# Designing a nanobody against a Vibrio alfacsensis Hpt domain-containing protein

Target, the Hpt domain-containing protein from Vibrio alfacsensis: MSDEGVTKMIKTWIKRLWTTNNVEDRPQANSHKKESDVMESKNDYLINHDTIDQIVKDTSIEILPLLIENYLEEATLRSDNILKALDKQDFETLEFEAHTLGSTSLAMGATGLGLLARKIETACLNGTPTKALEHRMEFQQLAEQSKLAFSKILEQAKTE

Starting nanobody, numbered sequentially along the chain: EVQLQESGGGLVQAGGSLRLSCAASGRIFILLAMGWFRQAPGKEREFVAEIAWIKGPTYYADSVKGRFTISRDNAKNTVYLQMNSLKPEDTAVYYCAALIFVSGLTVYWGQGTQVTVSS

The predicted pose of the binder on its target:
Amino acid sequence: MSDEGVTKMIKTWIKRLWTTNNVEDRPQANSHKKESDVMESKNDYLINHDTIDQIVKDTSIEILPLLIENYLEEATLRSDNILKALDKQDFETLEFEAHTLGSTSLAMGATGLGLLARKIETACLNGTPTKALEHRMEFQQLAEQSKLAFSKILEQAKTE
Amino acid sequence: EVQLQESGGGLVQAGGSLRLSCAASGRIFILLAMGWFRQAPGKEREFVAEIAWIKGPTYYADSVKGRFTISRDNAKNTVYLQMNSLKPEDTAVYYCAALIFVSGLTVYWGQGTQVTVSS
Repeated sequence: MSDEGVTKMIKTWIKRLWTTNNVEDRPQANSHKKESDVMESKNDYLINHDTIDQIVKDTSIEILPLLIENYLEEATLRSDNILKALDKQDFETLEFEAHTLGSTSLAMGATGLGLLARKIETACLNGTPTKALEHRMEFQQLAEQSKLAFSKILEQAKTE
Repeated sequence: EVQLQESGGGLVQAGGSLRLSCAASGRIFILLAMGWFRQAPGKEREFVAEIAWIKGPTYYADSVKGRFTISRDNAKNTVYLQMNSLKPEDTAVYYCAALIFVSGLTVYWGQGTQVTVSS
């Protein structure tokens, strides 16, 4: 299948999903954030906005709510599994869930949650899995903070 | 690397039914949707059905509405296509597709499974 034909199919597929997932007869936001000539002063530990901006550039502003909704569901599942695995000291499950959450969180710009999940994964891999238990309180708090931060972006993306 | 494995194709008489399955495996970051496409000999690949992976609707091509049903099993990363009241014009290679966000949006395709409907 040609690259041009595949691209058209993907755009059509995304358009259907985005349109009916949130269709209402309301004005659509047509604004794109401008590429800034001003250097961003900081990346938020909870959200790397450069990553979010790159996602929008590579896809579209209209896909962002779908991406964030699916990420929040995935992150909630993985975070719950991580907390359960910590409580049961099930280090095999913990390694798997922390790896998965780490990868998806960093890809979406959830920097703090992703890095902490990496620390937990590393403890499991390096023969010191009980050190992962030291992160239990921090992980629970950061997962909730990250969820709230991304939920706010989701609500803003829906109203634009 | 994501891989999609279709199954359930075959030969069936007109009016019959088949159920296609497609399991996604490998590094699946954020699965957004899965769907089915088909390609008859000498024709372009065409959309059949799609299902949003977490939240959202199903969609069907007009030619299959009321006869085909798409469904999913999230625990198994598997999508199904129940095809009822099959017609000779449904004869095609059926491809599973998955819309996945990795470092950008990517569509992954299965190798296809042949469905042949005899009159």

The structures and binding outcomes described here are all predictions, with no experimental measurements behind them.

## The CDR3 loop

Trial 1 makes the edits F101L/L105F, which sharply lower predicted affinity relative to the starting design. In that design, the binder's F101 rests against target I55, L67 and M108, while its L105 meets target I14 and T59. The variant cannot be placed reliably on the target. Exchanging an aromatic ring and an aliphatic side chain preserves composition, so the loss suggests that shape matters at one or both sites.

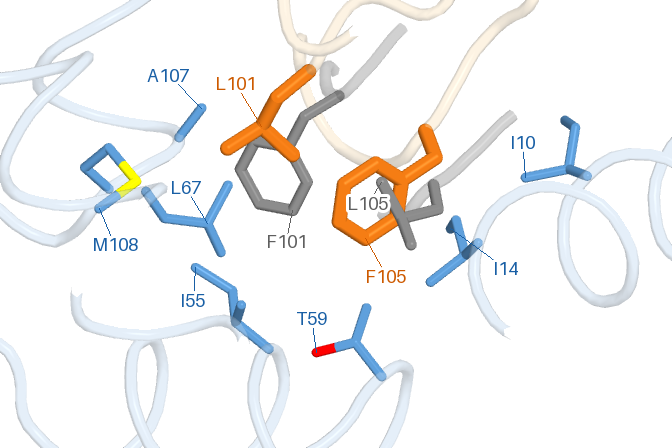
F101L/L105F near target I14, I55, T59, L67 and M108, with old side chains in gray, new ones in orange and target residues in blue. In every panel, a dashed line is a polar contact in that particular model; the discussion ignores those that don't recur across predictions.

Trial 2 assesses G35W/F101V, and the variant is predicted to underperform the starting design. Again, no dependable binding geometry emerges. Valine may be too short to span the patch that the binder's F101 covers, and tryptophan may not fit where its G35 only grazes target W13. Either edit could be responsible.

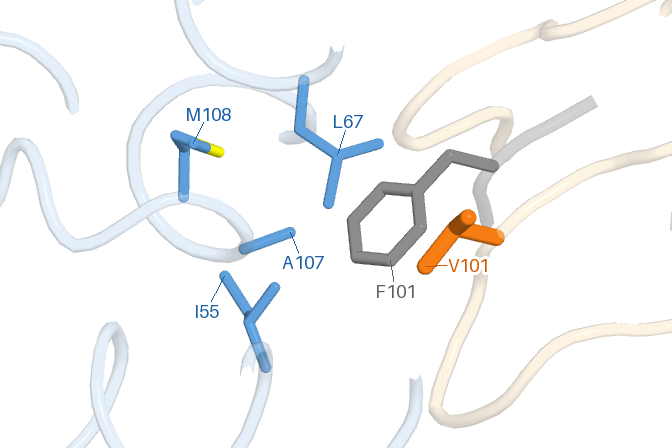
F101V beside target I55, L67, A107 and M108.

## CDR2 and the surroundings of target W13

In trial 3, modeling K55R/P57S stabilizes the complex. The binder's R55 keeps the lysine's salt bridge to target E69 and adds a hydrogen bond to the backbone of target N21, although it remains near the like charge of target K158. Serine gives up proline's packing on target T20, and the binder's Y59 loses its hydrogen bond to that threonine, while its L32 gains contact with target L66. Arginine's ability to engage several partners at once may explain the gain, but the edits are not separated. Both are carried forward.

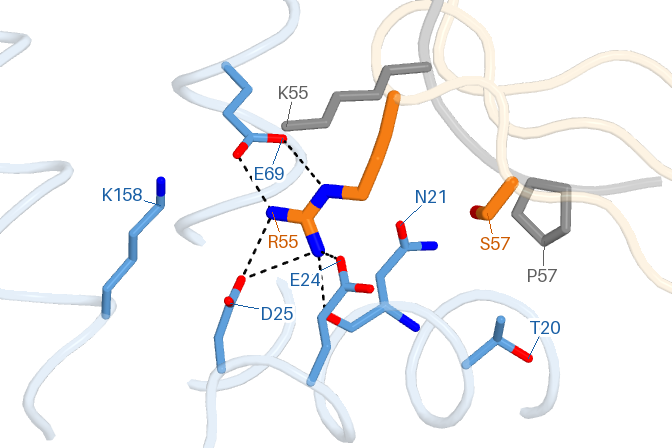
K55R/P57S near target T20, N21, E69 and K158.

In the L32I/A52I variant of trial 4, predicted recognition is poorer than in the best design so far. The binder's I32 touches target L66, L67 and N70, just as leucine does. Its I52 packs against target L17, N21 and L66, where alanine only brushes L17, but its E50 loses packing on target W13. Added contact need not mean a better fit: the larger residue may disturb its neighbors.

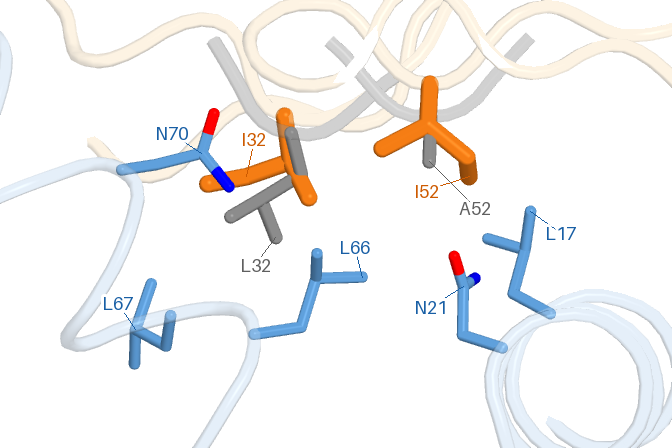
L32I/A52I among target L17, N21, L66, L67 and N70.

Trial 5, S57G/L99M, is expected to leave binding about as it is. The binder's G57 forms a backbone hydrogen bond to target N21, and its M99 extends leucine's contact with target W13 to I14 and L17. These additions bring no clear benefit, and neither edit is kept.

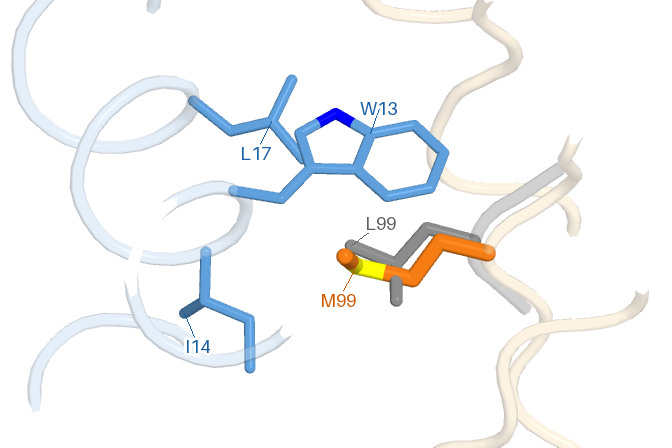
L99M beside target W13, I14 and L17.

With the best design so far as the baseline, I54V/V107I raises predicted affinity in trial 6. In CDR2, V54 retains contact with target N70 and E73 and also meets E69. In CDR3, the slightly longer I107 still lies against target I10 and W13 and now reaches M9, which the binder's F37 stops touching. Both edits keep a branched hydrophobic side chain and plausibly refine its fit. The pair is carried forward.

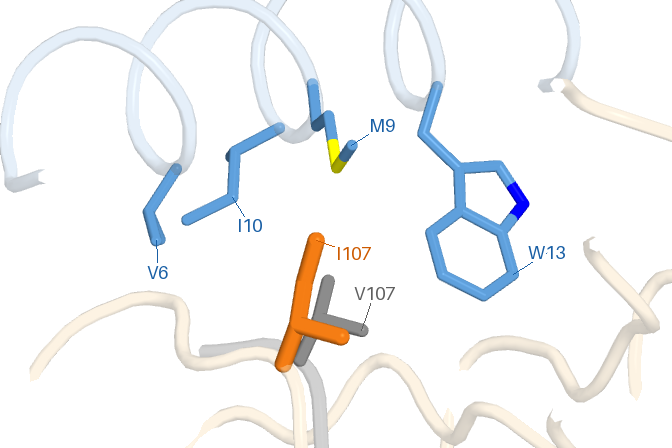
V107I beside target V6, M9, I10 and W13.

## Polar contacts and neighboring packing

Trial 7 assesses E50W/A98W, and the variant is predicted to fall far short of the best design so far. The binder's E50 hydrogen-bonds to target W13 and forms a salt bridge with target R16. W50 makes neither interaction and instead packs against target I10 and W13, while W98 finds no lasting partner. The binder shifts, gaining some contacts but losing those of its A33, F47 and A97 with target L17, R16 and W13, respectively. Lost polar anchoring and excess bulk are both plausible causes.

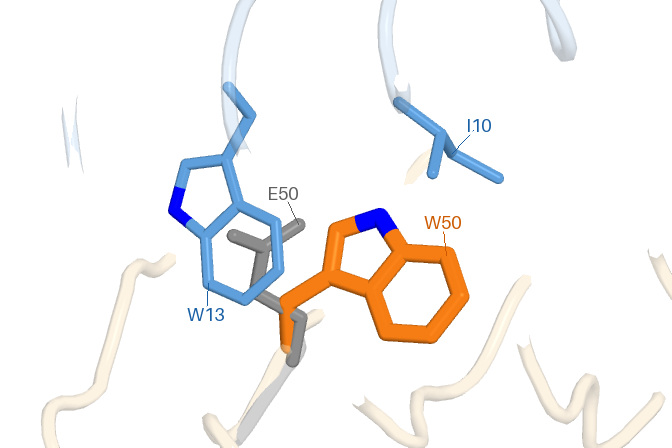
E50W beside target I10 and W13, with the old binder laid onto the new pose.

When L32Q/R55S is modeled in trial 8, the complex is greatly destabilized. The binder's Q32 gains a hydrogen bond to target N70 but loses leucine's contact with L66, and its I30 no longer touches target L67. S55 hydrogen-bonds to target N21 but cannot form the salt bridge to E69. The new hydrogen bonds apparently do not repay the lost hydrophobic packing and charge pairing.

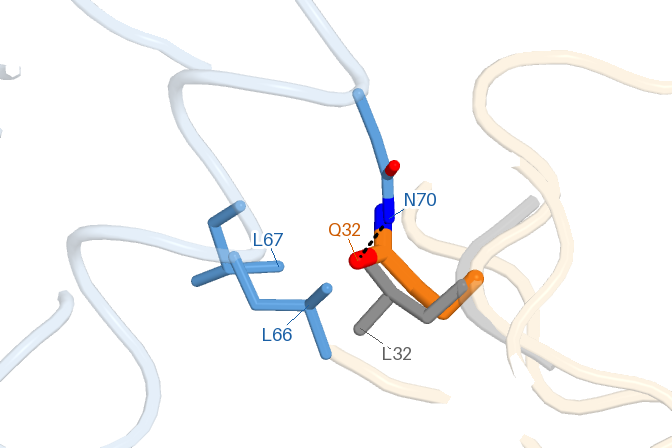
L32Q beside target L66, L67 and N70.

In trial 9, predicted recognition is essentially intact in the F29Y/A33P variant. Both CDR1 positions keep their partners: Y29 meets target S103 and T104, and P33 meets target W13 and L17. The backbone of the binder's L31 gains a hydrogen bond to target N70, without a clear net advantage. The edits are not retained.

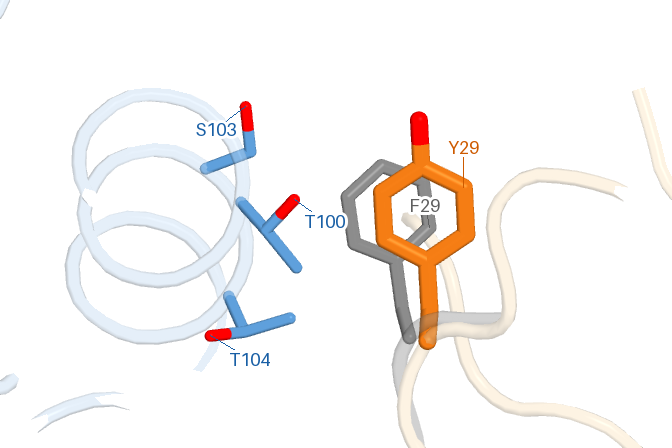
F29Y near target T100, S103 and T104.

Trial 10, E50D/S57R, is expected to leave binding little changed. Though shorter than glutamate, the binder's D50 preserves both the hydrogen bond to target W13 and the salt bridge to R16. In the best design so far, the binder's S57 now hydrogen-bonds to target N21, whereas R57 only skims target N22. Read alongside trial 7, this suggests that the carboxylate at binder position 50 matters more than its exact reach. Neither edit is kept.

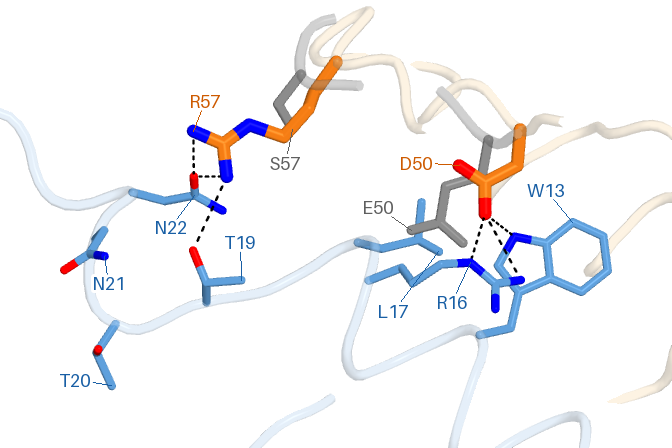
E50D/S57R near target W13, R16, N21 and N22.

## CDR3 and the CDR1 edge

Against the best design so far, A98L/F101M lowers predicted affinity in trial 11. The binder's L98, like alanine, makes only glancing contact with target W13. Its M101 still meets target I55 and L67 but loses M108, and its I30 loses contact with target L67. A flexible methionine probably covers this patch less well than a flat ring, though L98 may contribute to the loss.

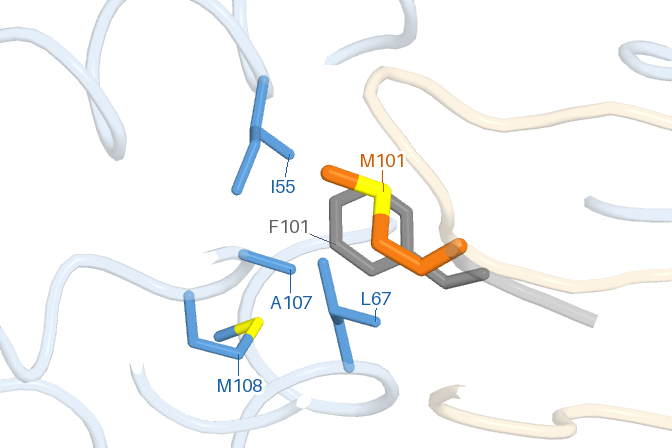
F101M beside target I55, L67, A107 and M108.

Trial 12 assesses I28E/G104R, and the variant is predicted to outperform the best design so far. The binder's I28 lies only loosely near target E74 and R78, whereas E28 hydrogen-bonds to target H99 and packs against H99 and S103. In exchange, the binder's R27 loses its hydrogen bond to that histidine, and its F29 leaves target S103 and T104. In CDR3, F101 gains target A107 and L105 gains target I63. Binder position 104 has no persistent contact as glycine or arginine, so E28 offers the more visible explanation, although an indirect effect of R104 is possible. Both edits are carried forward.

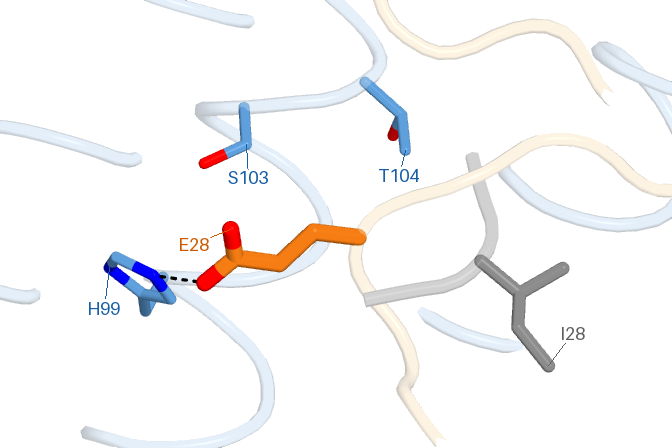
I28E near target H99, S103 and T104, with the old binder laid onto the new pose.

Modeling A33E/L105D in trial 13 severely destabilizes the complex, and no trustworthy pose remains. The binder's A33 ordinarily sits against target W13 and L17, and its L105 now lies among target I10, I14, T59 and I63. Each edit brings a negative charge to a largely nonpolar surface, where shedding water is likely to be costly.

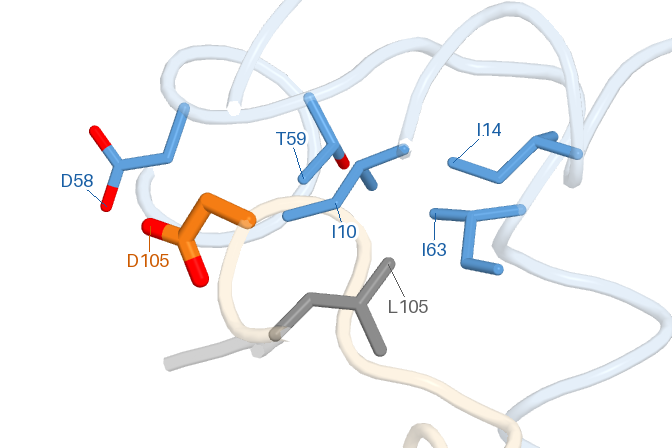
L105D near target I10, I14, D58, T59 and I63, with the variant laid onto the earlier design's pose.

In the Y59M/L105I variant of trial 14, predicted recognition is better. The binder's M59 keeps tyrosine's packing against target R16 and T20. Its I105 retains target T59 and I63 but loses I10 and I14, and its I30 loses target L67. These contacts do not explain the improvement. Both edits are carried forward.

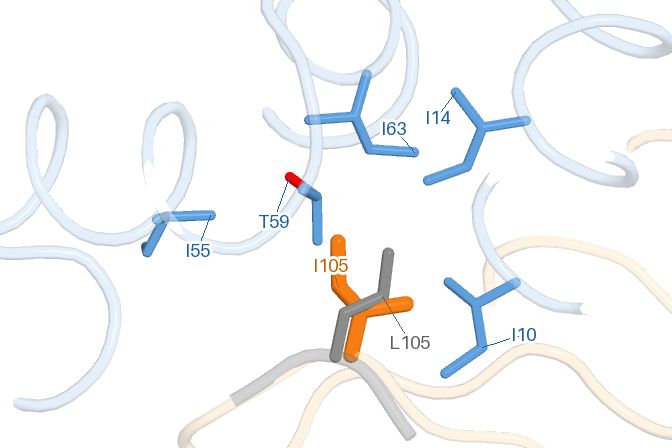
L105I near target I10, I14, I55, T59 and I63.

## CDR2 along the target helices

Trial 15, A52R/M59I, is expected to weaken binding. The binder's R52 packs against target L66 and forms a salt bridge with E69, already the partner of its R55. Meanwhile, the binder's R55 and S57 both lose contact with target N21, and its I59 keeps target R16 but loses T20. As in trial 4, a larger residue at binder position 52 may gain contacts at its neighbors' expense.

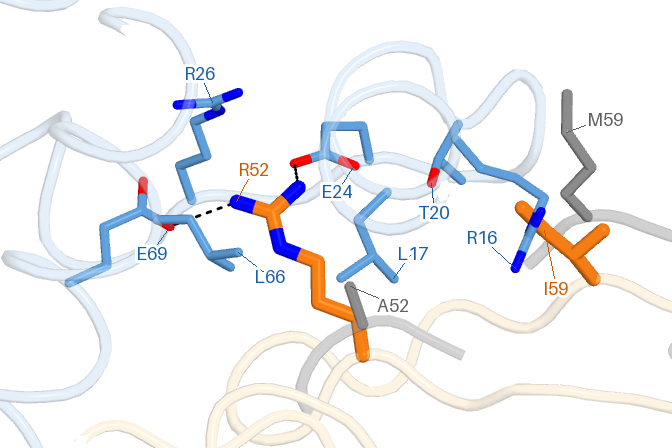
A52R/M59I near target R16, L17, T20, L66 and E69.

With the best design so far as the baseline, A52F/R55Y greatly lowers predicted affinity in trial 16. The binder's F52 packs against target L17. Its Y55 replaces the salt bridge to target E69 with a hydrogen bond and packing, and no longer touches N21. A new salt bridge between the binder's R27 and target E95 does not compensate. Bulk at binder position 52 and loss of charge at 55 may both contribute.

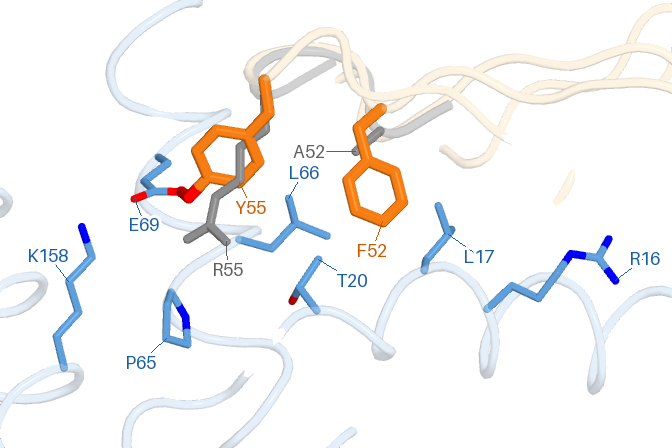
A52F/R55Y near target L17, L66, E69 and K158.

Trial 17 assesses M59I/T106S, and the variant is predicted to perform like the best design so far. Here the binder's I59 keeps both target R16 and T20, while S106, like threonine, only grazes target I10. Isoleucine thus seems tolerated at binder position 59, which points to A52R as the likelier cause of the loss in trial 15. Neither edit is kept.

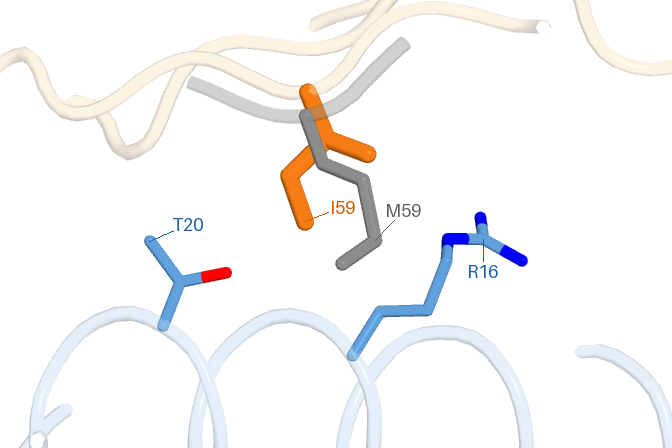
M59I beside target R16 and T20.

## The resulting design

The best design overall comes from trial 14 and carries I28E/I54V/K55R/P57S/Y59M/G104R/L105I/V107I. Its interface is modeled with confidence, and it is predicted to bind far better than the starting nanobody.

Final sequence: EVQLQESGGGLVQAGGSLRLSCAASGREFILLAMGWFRQAPGKEREFVAEIAWVRGSTMYADSVKGRFTISRDNAKNTVYLQMNSLKPEDTAVYYCAALIFVSRITIYWGQGTQVTVSS

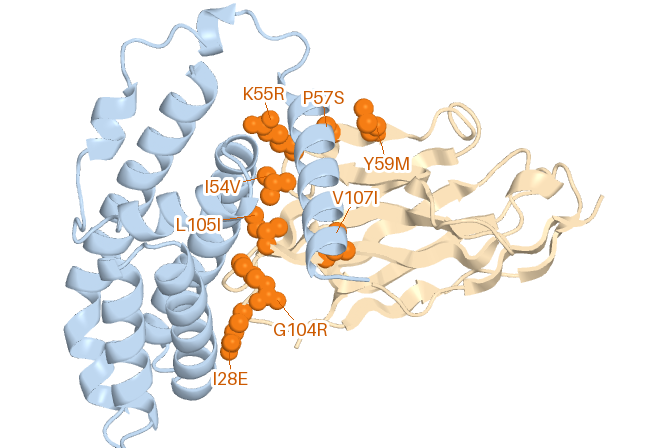
The whole final complex, with the target in pale blue, the binder in pale orange and the side chains that differ from the start as orange spheres.

## What this target wants from a binder

The predictions favor closely fitted hydrophobic surfaces supported by a few polar anchors. Because the edits come in pairs, individual preferences remain inferences.

Target W13 is a hub, contacted by the binder's A33, F37, E50, A97, L99 and I107. A second patch, formed by target I55, L67, A107 and M108, favors phenylalanine at binder position 101; every variant replacing it is predicted to bind less well. Aliphatic side chains suit binder positions 30 and 32 beside target N70, position 105 against T59 and I63, and position 107 against M9, I10 and W13.

The favored polar anchors are an acid at binder position 50 for target W13 and R16, arginine at 55 for target E69, and probably glutamate at 28 for target H99. Binder positions 57 and 59 tolerate more variety.

The predictions argue against enlarging the binder's G35, A52 or A98, removing the charges at positions 50 and 55, and placing acids at the nonpolar contacts of positions 33 and 105. They favor new contacts only when the surrounding fit is preserved or improved.